Mutations in a nanobody directed at Arabidopsis MIRO3

Target, from mitochondrial Rho GTPase 3 (MIRO3) of Arabidopsis thaliana: RKVVQCFVFGPKNAGKSALLNQFIGRSYDDDSNNNNGSTDEHYAVNMVKEPGVISDTDKTLVLKEVRIKDDGFMLSKEALAACDVAIFIYDSSDEYSWNRAVDMLAEVATIAKDSGYVFPCLMVAAKTDLDPFPVAIQESTRVTQDIGIDAPIPISSKLGDVSNLFRKILTAAEN

Starting nanobody (VHH): QLQLQESGPGLVKPSETLSLTCTVSGGSISSGSYYWGWIRQPPGKGLEWIGHIWYSGRTYYRPSLKNRVTISVDTSKNQFSLKLSSVTAADTAVYYCAREGIFGDYFDYRGQGTLVTVSS

Folding the sequences together gives this model.
């Protein structure tokens, strides 16, 4: 059974923690009933079936939220050795959030290239239930075409949109 | 050791342009892991972020200042700069240059600061 390691990047408040909680099926209100049986706040693990695959083998997907320690420690090239797919989440209503996610993607790609690692990168447009920032579609289309990745995958607070993201992550990891 | 040092005139006349340079030693300004920024502290007030620049030349500015601010980088001299146009007495402050990690919201190094006074 294959385990897929997905690193989750994005600026503060873009929705990284909410995504991890949705992946394991926890609601926002479950905090009052936390029994310590859930995942580490930095990791979420679950099983995902790929669409159209008739297989006895499910995929295990690990979402790992990337954090910076208080001392300003950077993402190391050694840490990226475990990455199978990187996703970059931004708040679709916030141009600053978008710009930060693009900068993070560019830096991760540089570190990966310098270290000889190859893994797909996906942009994730969060909070699509809000109005997008001006020129959001034009900017995201231009930037993703320039760097050679797919257009951002939209997600909202609705559970169904998030399930589609997990399947797309697995598809990217296989290529 | 990484060090950041501000330089520039300490006195600027109203309506003119405040211009400061930050010289970085003990590290490269061309690293993609960091923004290089300017913050200021007006007398008796808290710190105010002005803006920052990334190695690619991409800049981000505080919205209230964006029409008066230019931040630029000179990688050959390992320096970055601030220009703030049309200054008034409200721009009197201690100005700091600083390094900010691209994956965080935190300045991990800053200079000692330089007082710039806007006065006739």
């Amino acid at each position: 059974r294959k385990v897929v390691q997905c690193f989750v990047f994005g600026p503060k408040n873009a929705g990284k923690s909410a995504l991890l909680n949705q992946f394991i099926g926890r609601s926002y209100d479950d905090d009052s009933n936390n029994n310590n049986g859930s995942t580490d706040e930095h990791y979420a693990v679950n099983m995902v079936k790929e669409p159209g695959v008739i297989s006895d083998t499910d995929k295990t997907l690990v979402l790992k939220e990337v954090r910076i320690k208080d001392d300003g420690f950077m993402l190391s090239k050694e840490a990226l050795a475990a990455c199978d797919v990187a996703i970059f989440i931004y708040d679709s209503s916030d141009e600053y959030s978008w710009n930060r996610a693009v900068d993070m993607l560019a830096e991760v790609a540089t570190i990966a290239k310098d270290s000889g690692y190859v893994f797909p990168c996906l942009m994730v447009a969060a909070k699509t239930d809000l109005d997008p920032f001006p020129v959001a579609i034009q900017e995201s289309t231009r930037v993703t075409q320039d760097i050679g990745i797919d257009a951002p995958i939209p997600i909202s607070s609705k559970l169904g949109d998030v399930s589609n993201l997990f399947r797309k992550i697995l598809t990217a990891a296989e290529n | 050791q990484l060090q950041l040092q501000e330089s520039g005139p300490g006195l600027v006349k109203p309506s003119e342009t405040l211009s400061l340079t930050c010289t970085v030693s003990g590290g490269s300004i061309s690293s993609g892991s960091y923004y290089w920024g300017w913050i200021r502290q007006p007398p008796g007030k808290g710190l105010e972020w002005i803006g920052h620049i990334w190695y690619s030349g991409r800049t981000y500015y505080r919205p209230s200042l964006k029409n008066r601010v230019t931040i630029s980088v000179d990688t050959s001299k390992n320096q970055f700069s601030l220009k703030l146009s049309s200054v008034t007495a409200a721009d009197t402050a201690v100005y700091y240059c600083a390094r900010e990690g691209i994956f965080g919201d935190y300045f991990d190094y800053r200079g000692q600061g330089t007082l710039v006074t806007v006065s006739s």

The target site comprises helical residues between Glu95 and Ile111, together with Leu75, strand residue Phe9 and loop residues Pro11, Lys12, Ile68 and Lys69. Numbering is sequential along each chain and follows no antibody scheme. All structures and binding outcomes here are computed, not measured.

1. The starting design, the first lead, has no reliable placement on the target and so no assignable contacts. This variant introduces Ser31Glu in CDR1, His52Arg in CDR2 and framework Arg62Asn. Relative to the lead, it is predicted to bind worse and is dropped. Its placement is also uncertain, leaving the decline unexplained.

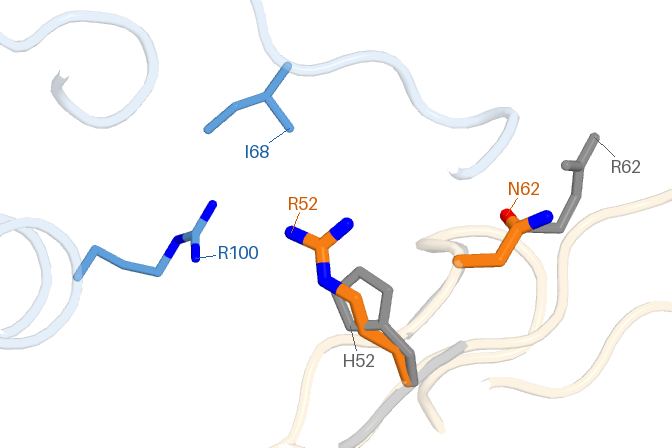
His52Arg and Arg62Asn with target Ile68 and Arg100, the old binder overlaid on the new pose (old side chains gray, new orange, target blue). The close-ups each come from a single predicted structure, whose polar contacts are dashed; the text follows the consensus of the predictions, so the two can differ.

2. His52Ser accompanies Arg62Asn, again at positions without defined partners. With these introduced, predicted affinity falls, and the lead stands. No dependable interface emerges to show why.

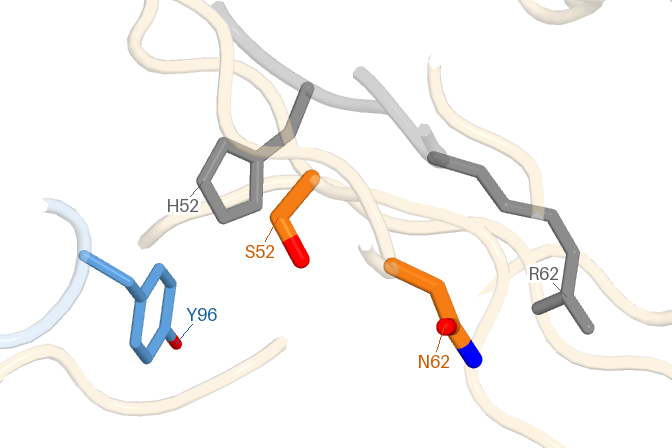
His52Ser and Arg62Asn with target Tyr96.

3. Gly32Tyr and Tyr35Glu alter CDR1 of the unplaced lead, and Asp105Thr alters CDR3. The direction of predicted binding is downward, so none is kept. The binding mode remains too uncertain to interpret.

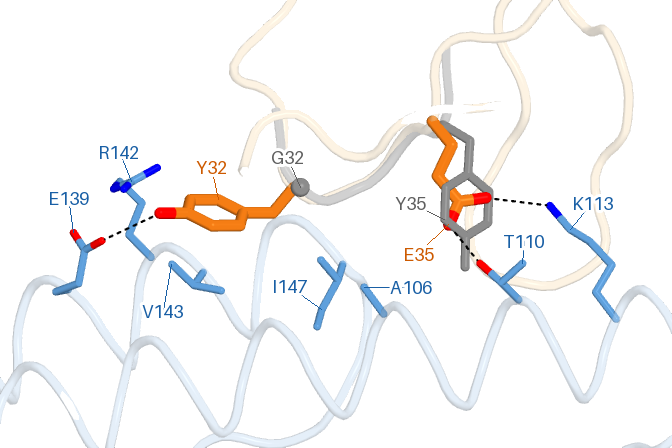
Tyr35Glu and Gly32Tyr with target Ala106, Thr110 and Arg142, the old binder overlaid on the new pose.

4. Framework mutations Arg62Asn and Asn67Ser join Gly104Asn in CDR3, with no prior contacts established. Predicted affinity improves greatly, making this the current lead. The binder now adopts a defined pose, its Asn104 hydrogen-bonding to the backbone of target Ile68. Neither framework residue makes lasting contact, so the new amide plausibly helps seat CDR3, although its effect is not isolated.

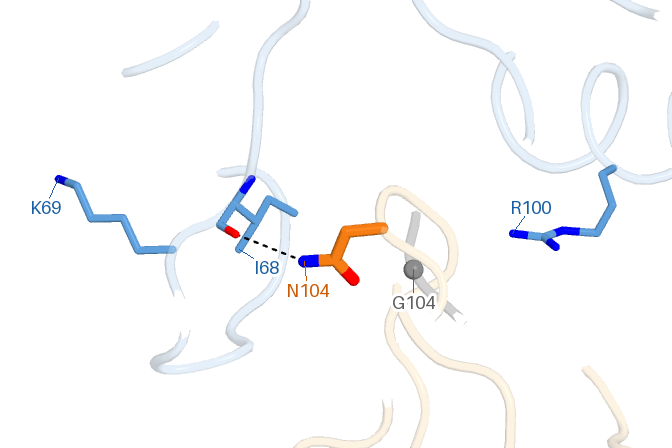
Gly104Asn with target Ile68, Lys69 and Arg100.

5. Trp54Tyr and Tyr60Glu change CDR2, while Phe103Met and Asn104Val change CDR3. The original tryptophan rests on target Asp103, and the tyrosine engages target Tyr96, Asn99 and Asp103. The phenylalanine nestles among target Phe9, Ile68, Leu75, Met104, Glu107 and Val108, and the asparagine bonds to Ile68. Relative to the current lead, the variant is predicted to bind far worse and is discarded. The defined pose disappears, probably because aromatic packing and hydrogen bonds are disrupted together.

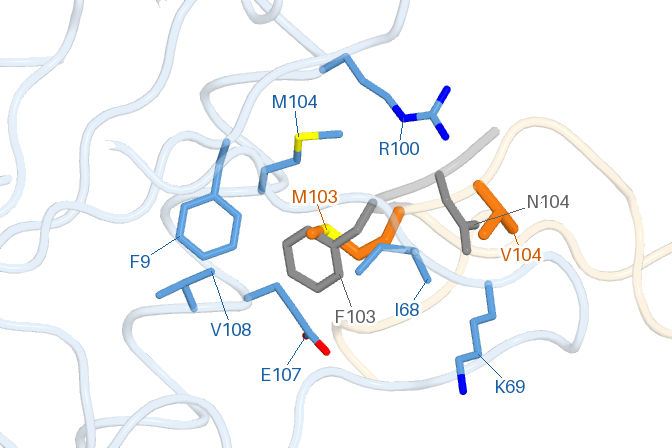
Phe103Met and Asn104Val with target Phe9, Ile68, Met104 and Val108.

6. Gly101Thr replaces a CDR3 glycine lacking stable contacts, and Asn104Gly removes the amide bonded to target Ile68. Modelled affinity falls, and the lead is retained. Binder Thr101 lies against target Ile68, while the glycine backbone bonds to target Arg100. The pose thus survives without the asparagine, but these contacts may not compensate for its loss.

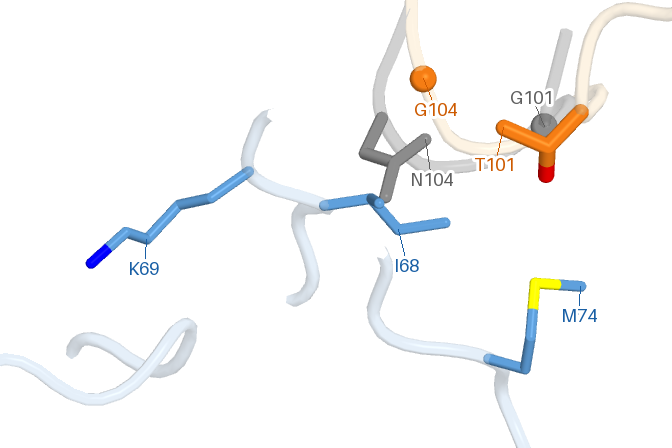
Asn104Gly and Gly101Thr with target Ile68, Lys69 and Met74.

7. Ser31Trp, Gly32Arg and Tyr35Glu remodel CDR1. The serine has no regular partner, the glycine grazes target Glu107, and the tyrosine hydrogen-bonds to target Arg100 and Asp103. Predicted binding moves sharply downward, and the variant is dropped. No reliable pose remains. Glutamate may be repelled by target Asp103 and cannot reproduce the ring's packing against Arg100, though the two bulky additions could also interfere.

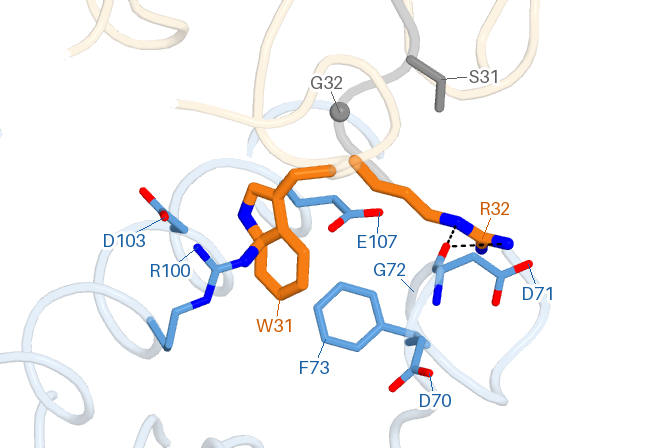
Gly32Arg and Ser31Trp with target Asp70, Phe73, Asp103 and Glu107.

8. Gly37Ser in CDR1, the reversion Ser67Asn and Gly101Arg affect residues without persistent contacts, while Asn104Asp replaces the amide bonded to target Ile68. Predicted affinity improves, and all four enter the lead. Binder Arg101 bonds to the backbone of target Ile68, lies against Met74 and bonds through its own backbone to target Arg100. Binder Asp104 only brushes target Ile68. Elsewhere, binder His52 meets target Tyr96 and binder Tyr106 leaves target Asp70. The long arginine is a plausible, unisolated contributor.

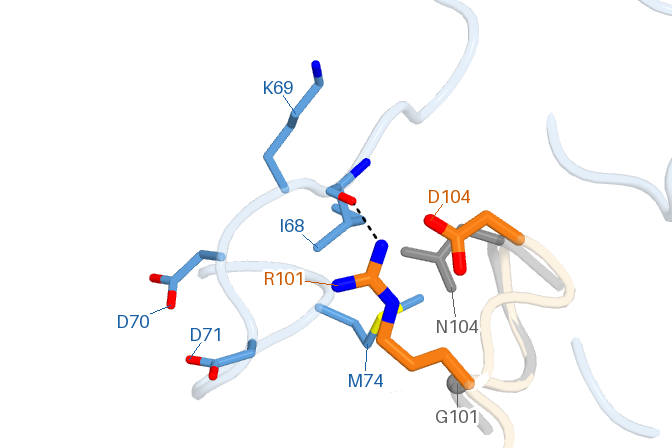
Gly101Arg and Asn104Asp with target Ile68, Asp70 and Met74.

9. Tyr55His changes a CDR2 residue with no stable partner, and Arg101Thr removes the side chain reaching target Ile68 and Met74. Relative to the current lead, the variant is predicted to bind worse and is set aside. Threonine touches Ile68 and keeps the backbone bond to target Arg100, but seems too short for arginine's other interactions. New contacts from binder Arg58 and Asp104 apparently do not compensate.

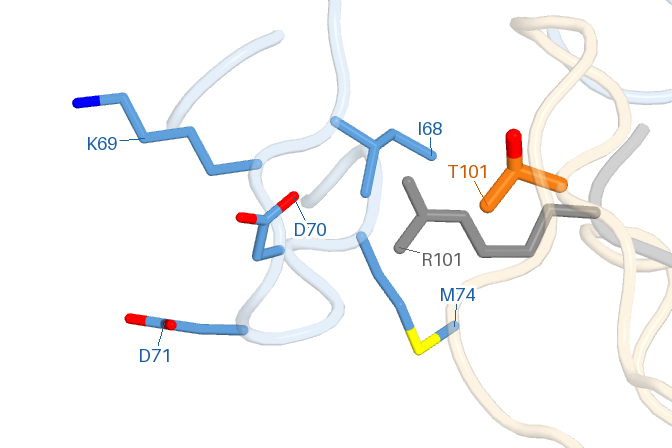
Arg101Thr with target Ile68, Asp70 and Met74.

10. Arg101Thr replaces the same arginine, now alongside Tyr106Ala and Tyr109Ile at CDR3 positions without lasting contacts. With these introduced, computed affinity falls, and the lead stays. The hydrogen bond to target Ile68 and packing against Met74 are again absent. Two declines with different accompanying mutations implicate the shared threonine.

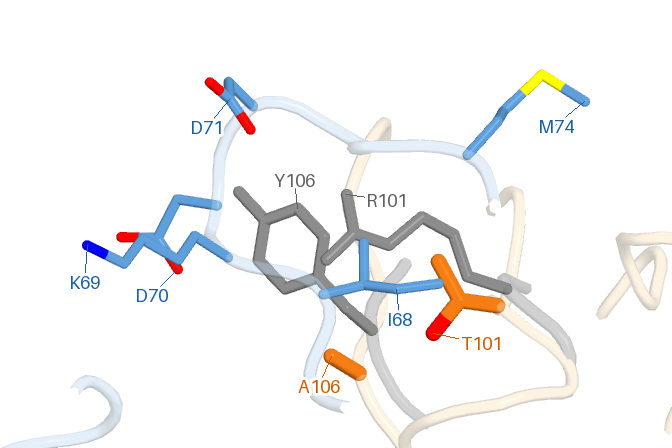
Arg101Thr and Tyr106Ala with target Ile68, Asp70 and Met74.

11. This variant carries Asp104Met, Asp105Glu and Tyr109Ser. Binder Asp104 skims target Ile68, binder Asp105 touches target Lys12 and forms a salt bridge with Arg100, and the tyrosine has no steady partner. Predicted binding shifts steeply downward, so the lead is unchanged. Yet methionine packs against target Ile68, and glutamate keeps the salt bridge while adding contact with target Pro11 and hydrogen bonds to Lys12. These contacts do not explain the loss.

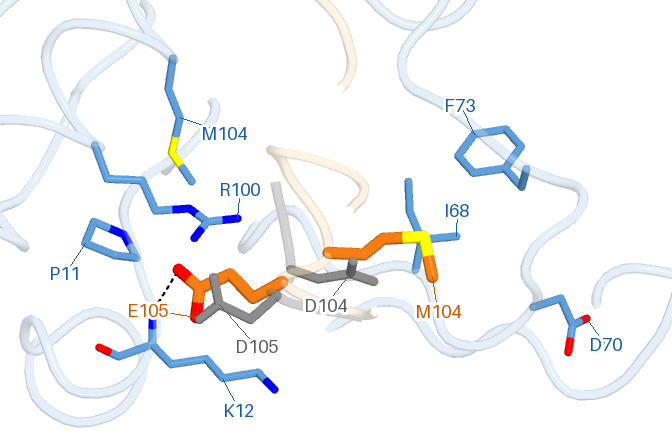
Asp105Glu and Asp104Met with target Pro11, Lys12, Ile68 and Arg100.

12. Ile102Met, Asp105Glu and Tyr106Glu modify CDR3. The isoleucine contacts target Arg100, Asp103 and Met104, the aspartate engages target Lys12 and Arg100, and the tyrosine lacks a consistent partner. Predicted affinity improves, and the variant becomes the lead. Methionine preserves isoleucine's contacts and reaches target Glu107. Binder Glu105 lies against target Pro11, Lys12 and Arg100 and bonds to the Lys12 backbone, but lacks the former salt bridge. Binder Glu106 pairs with the charge of target Lys12. Binder Tyr60 gains target Glu95, while binder His52 loses Tyr96. Longer reach and complementary charge may both help.

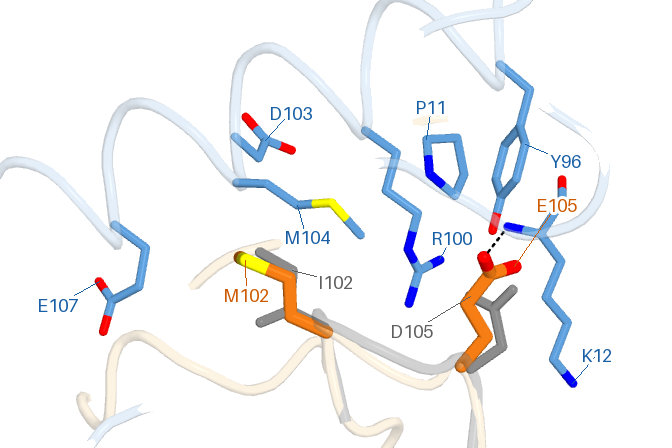
Ile102Met and Asp105Glu with target Lys12, Arg100, Met104 and Glu107.

13. Arg101Gln and Met102Tyr replace residues whose backbones bond to target Arg100, the methionine also lying along target Asp103, Met104 and Glu107. Relative to the current lead, the variant is predicted to bind far worse and is rejected. It has no dependable pose. A rigid ring may not fit where aliphatic chains do, although losing arginine's charge could also matter.

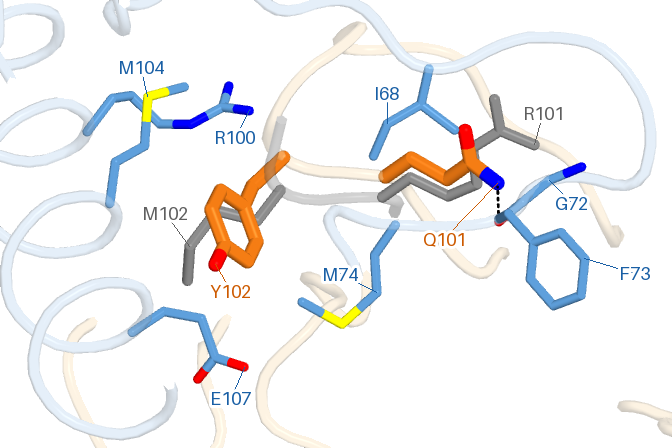
Met102Tyr and Arg101Gln with target Met74, Arg100, Met104 and Glu107.

14. Asp104Glu lengthens a residue in marginal contact with target Lys12 and Ile68, and Tyr109Ser removes an unengaged ring. Predicted affinity holds about steady, and the lead is kept. The glutamate only grazes target Lys12, Arg67 and Ile68. Binder His52 regains target Tyr96 while binder Glu106 loses its salt bridge, suggesting that the bridge is dispensable or its loss is offset.

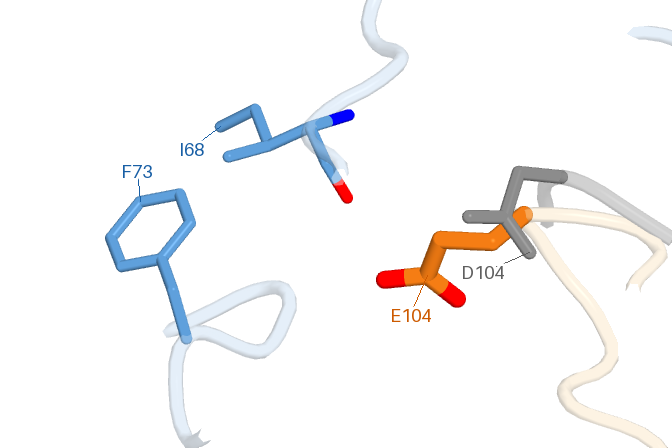
Asp104Glu with target Ile68 and Phe73.

15. Tyr34Phe, at a CDR1 position without stable contact, joins Asp104Glu and Tyr109Ser. Predicted binding shows no clear shift, and the lead remains. Binder Phe34 meets target Met74, and the backbone of binder Glu104 bonds to target Lys12. The previous variant's exchange of salt bridge for packing recurs. These peripheral changes appear to yield little net benefit.

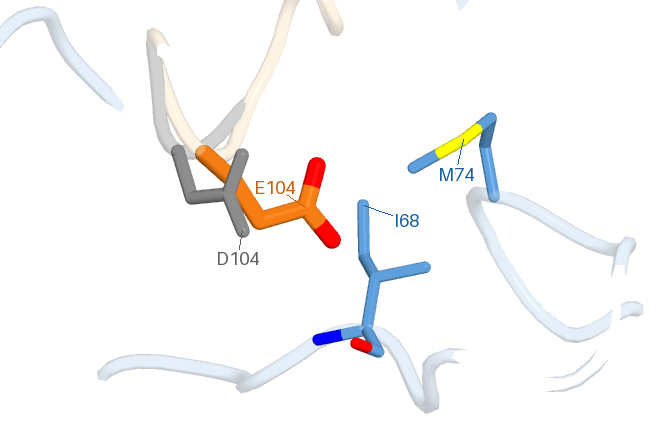
Asp104Glu with target Ile68 and Met74.

Variant 12 is the best design, predicted to bind far better than the start. It carries Gly37Ser, Arg62Asn, Gly101Arg, Ile102Met, Gly104Asp, Asp105Glu and Tyr106Glu.

Final sequence: QLQLQESGPGLVKPSETLSLTCTVSGGSISSGSYYWSWIRQPPGKGLEWIGHIWYSGRTYYNPSLKNRVTISVDTSKNQFSLKLSSVTAADTAVYYCARERMFDEEFDYRGQGTLVTVSS

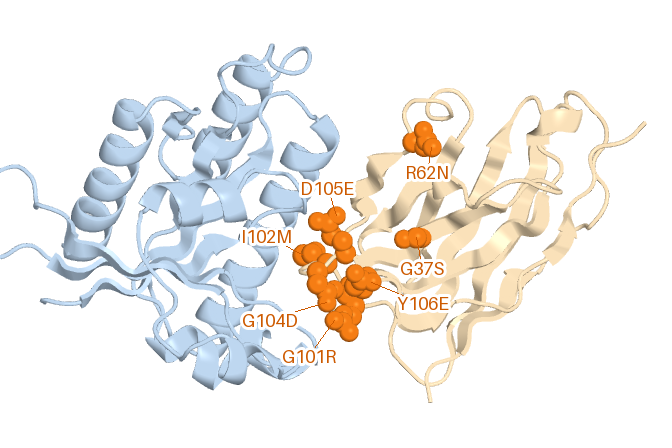
The final complex, with the target pale blue, the binder pale orange and side chains differing from the start as orange spheres.

The predictions favor a CDR3 with a hydrophobic center: a flexible aliphatic chain at binder position 102, and phenylalanine at 103 against target Phe9, Met104 and Val108. Arginine fares better than threonine at binder position 101. Acidic binder residues 100, 105 and 106 complement target Arg100 and Lys12, though the salt bridge from 106 appears optional. Along the target helix from Glu95 to Glu107, the binder supplies aromatic Tyr35, Trp49, Trp54 and Tyr60, with polar contacts from Ser33 and Arg58.

Binder position 104 accommodates asparagine, aspartate or glutamate. Methionine there is suspect, since its companion mutations are tolerated in other variants. The predictions also disfavor combinations that put glutamate at binder position 35 or 60, tyrosine at 102 or methionine at 103, although none of these changes is tested alone.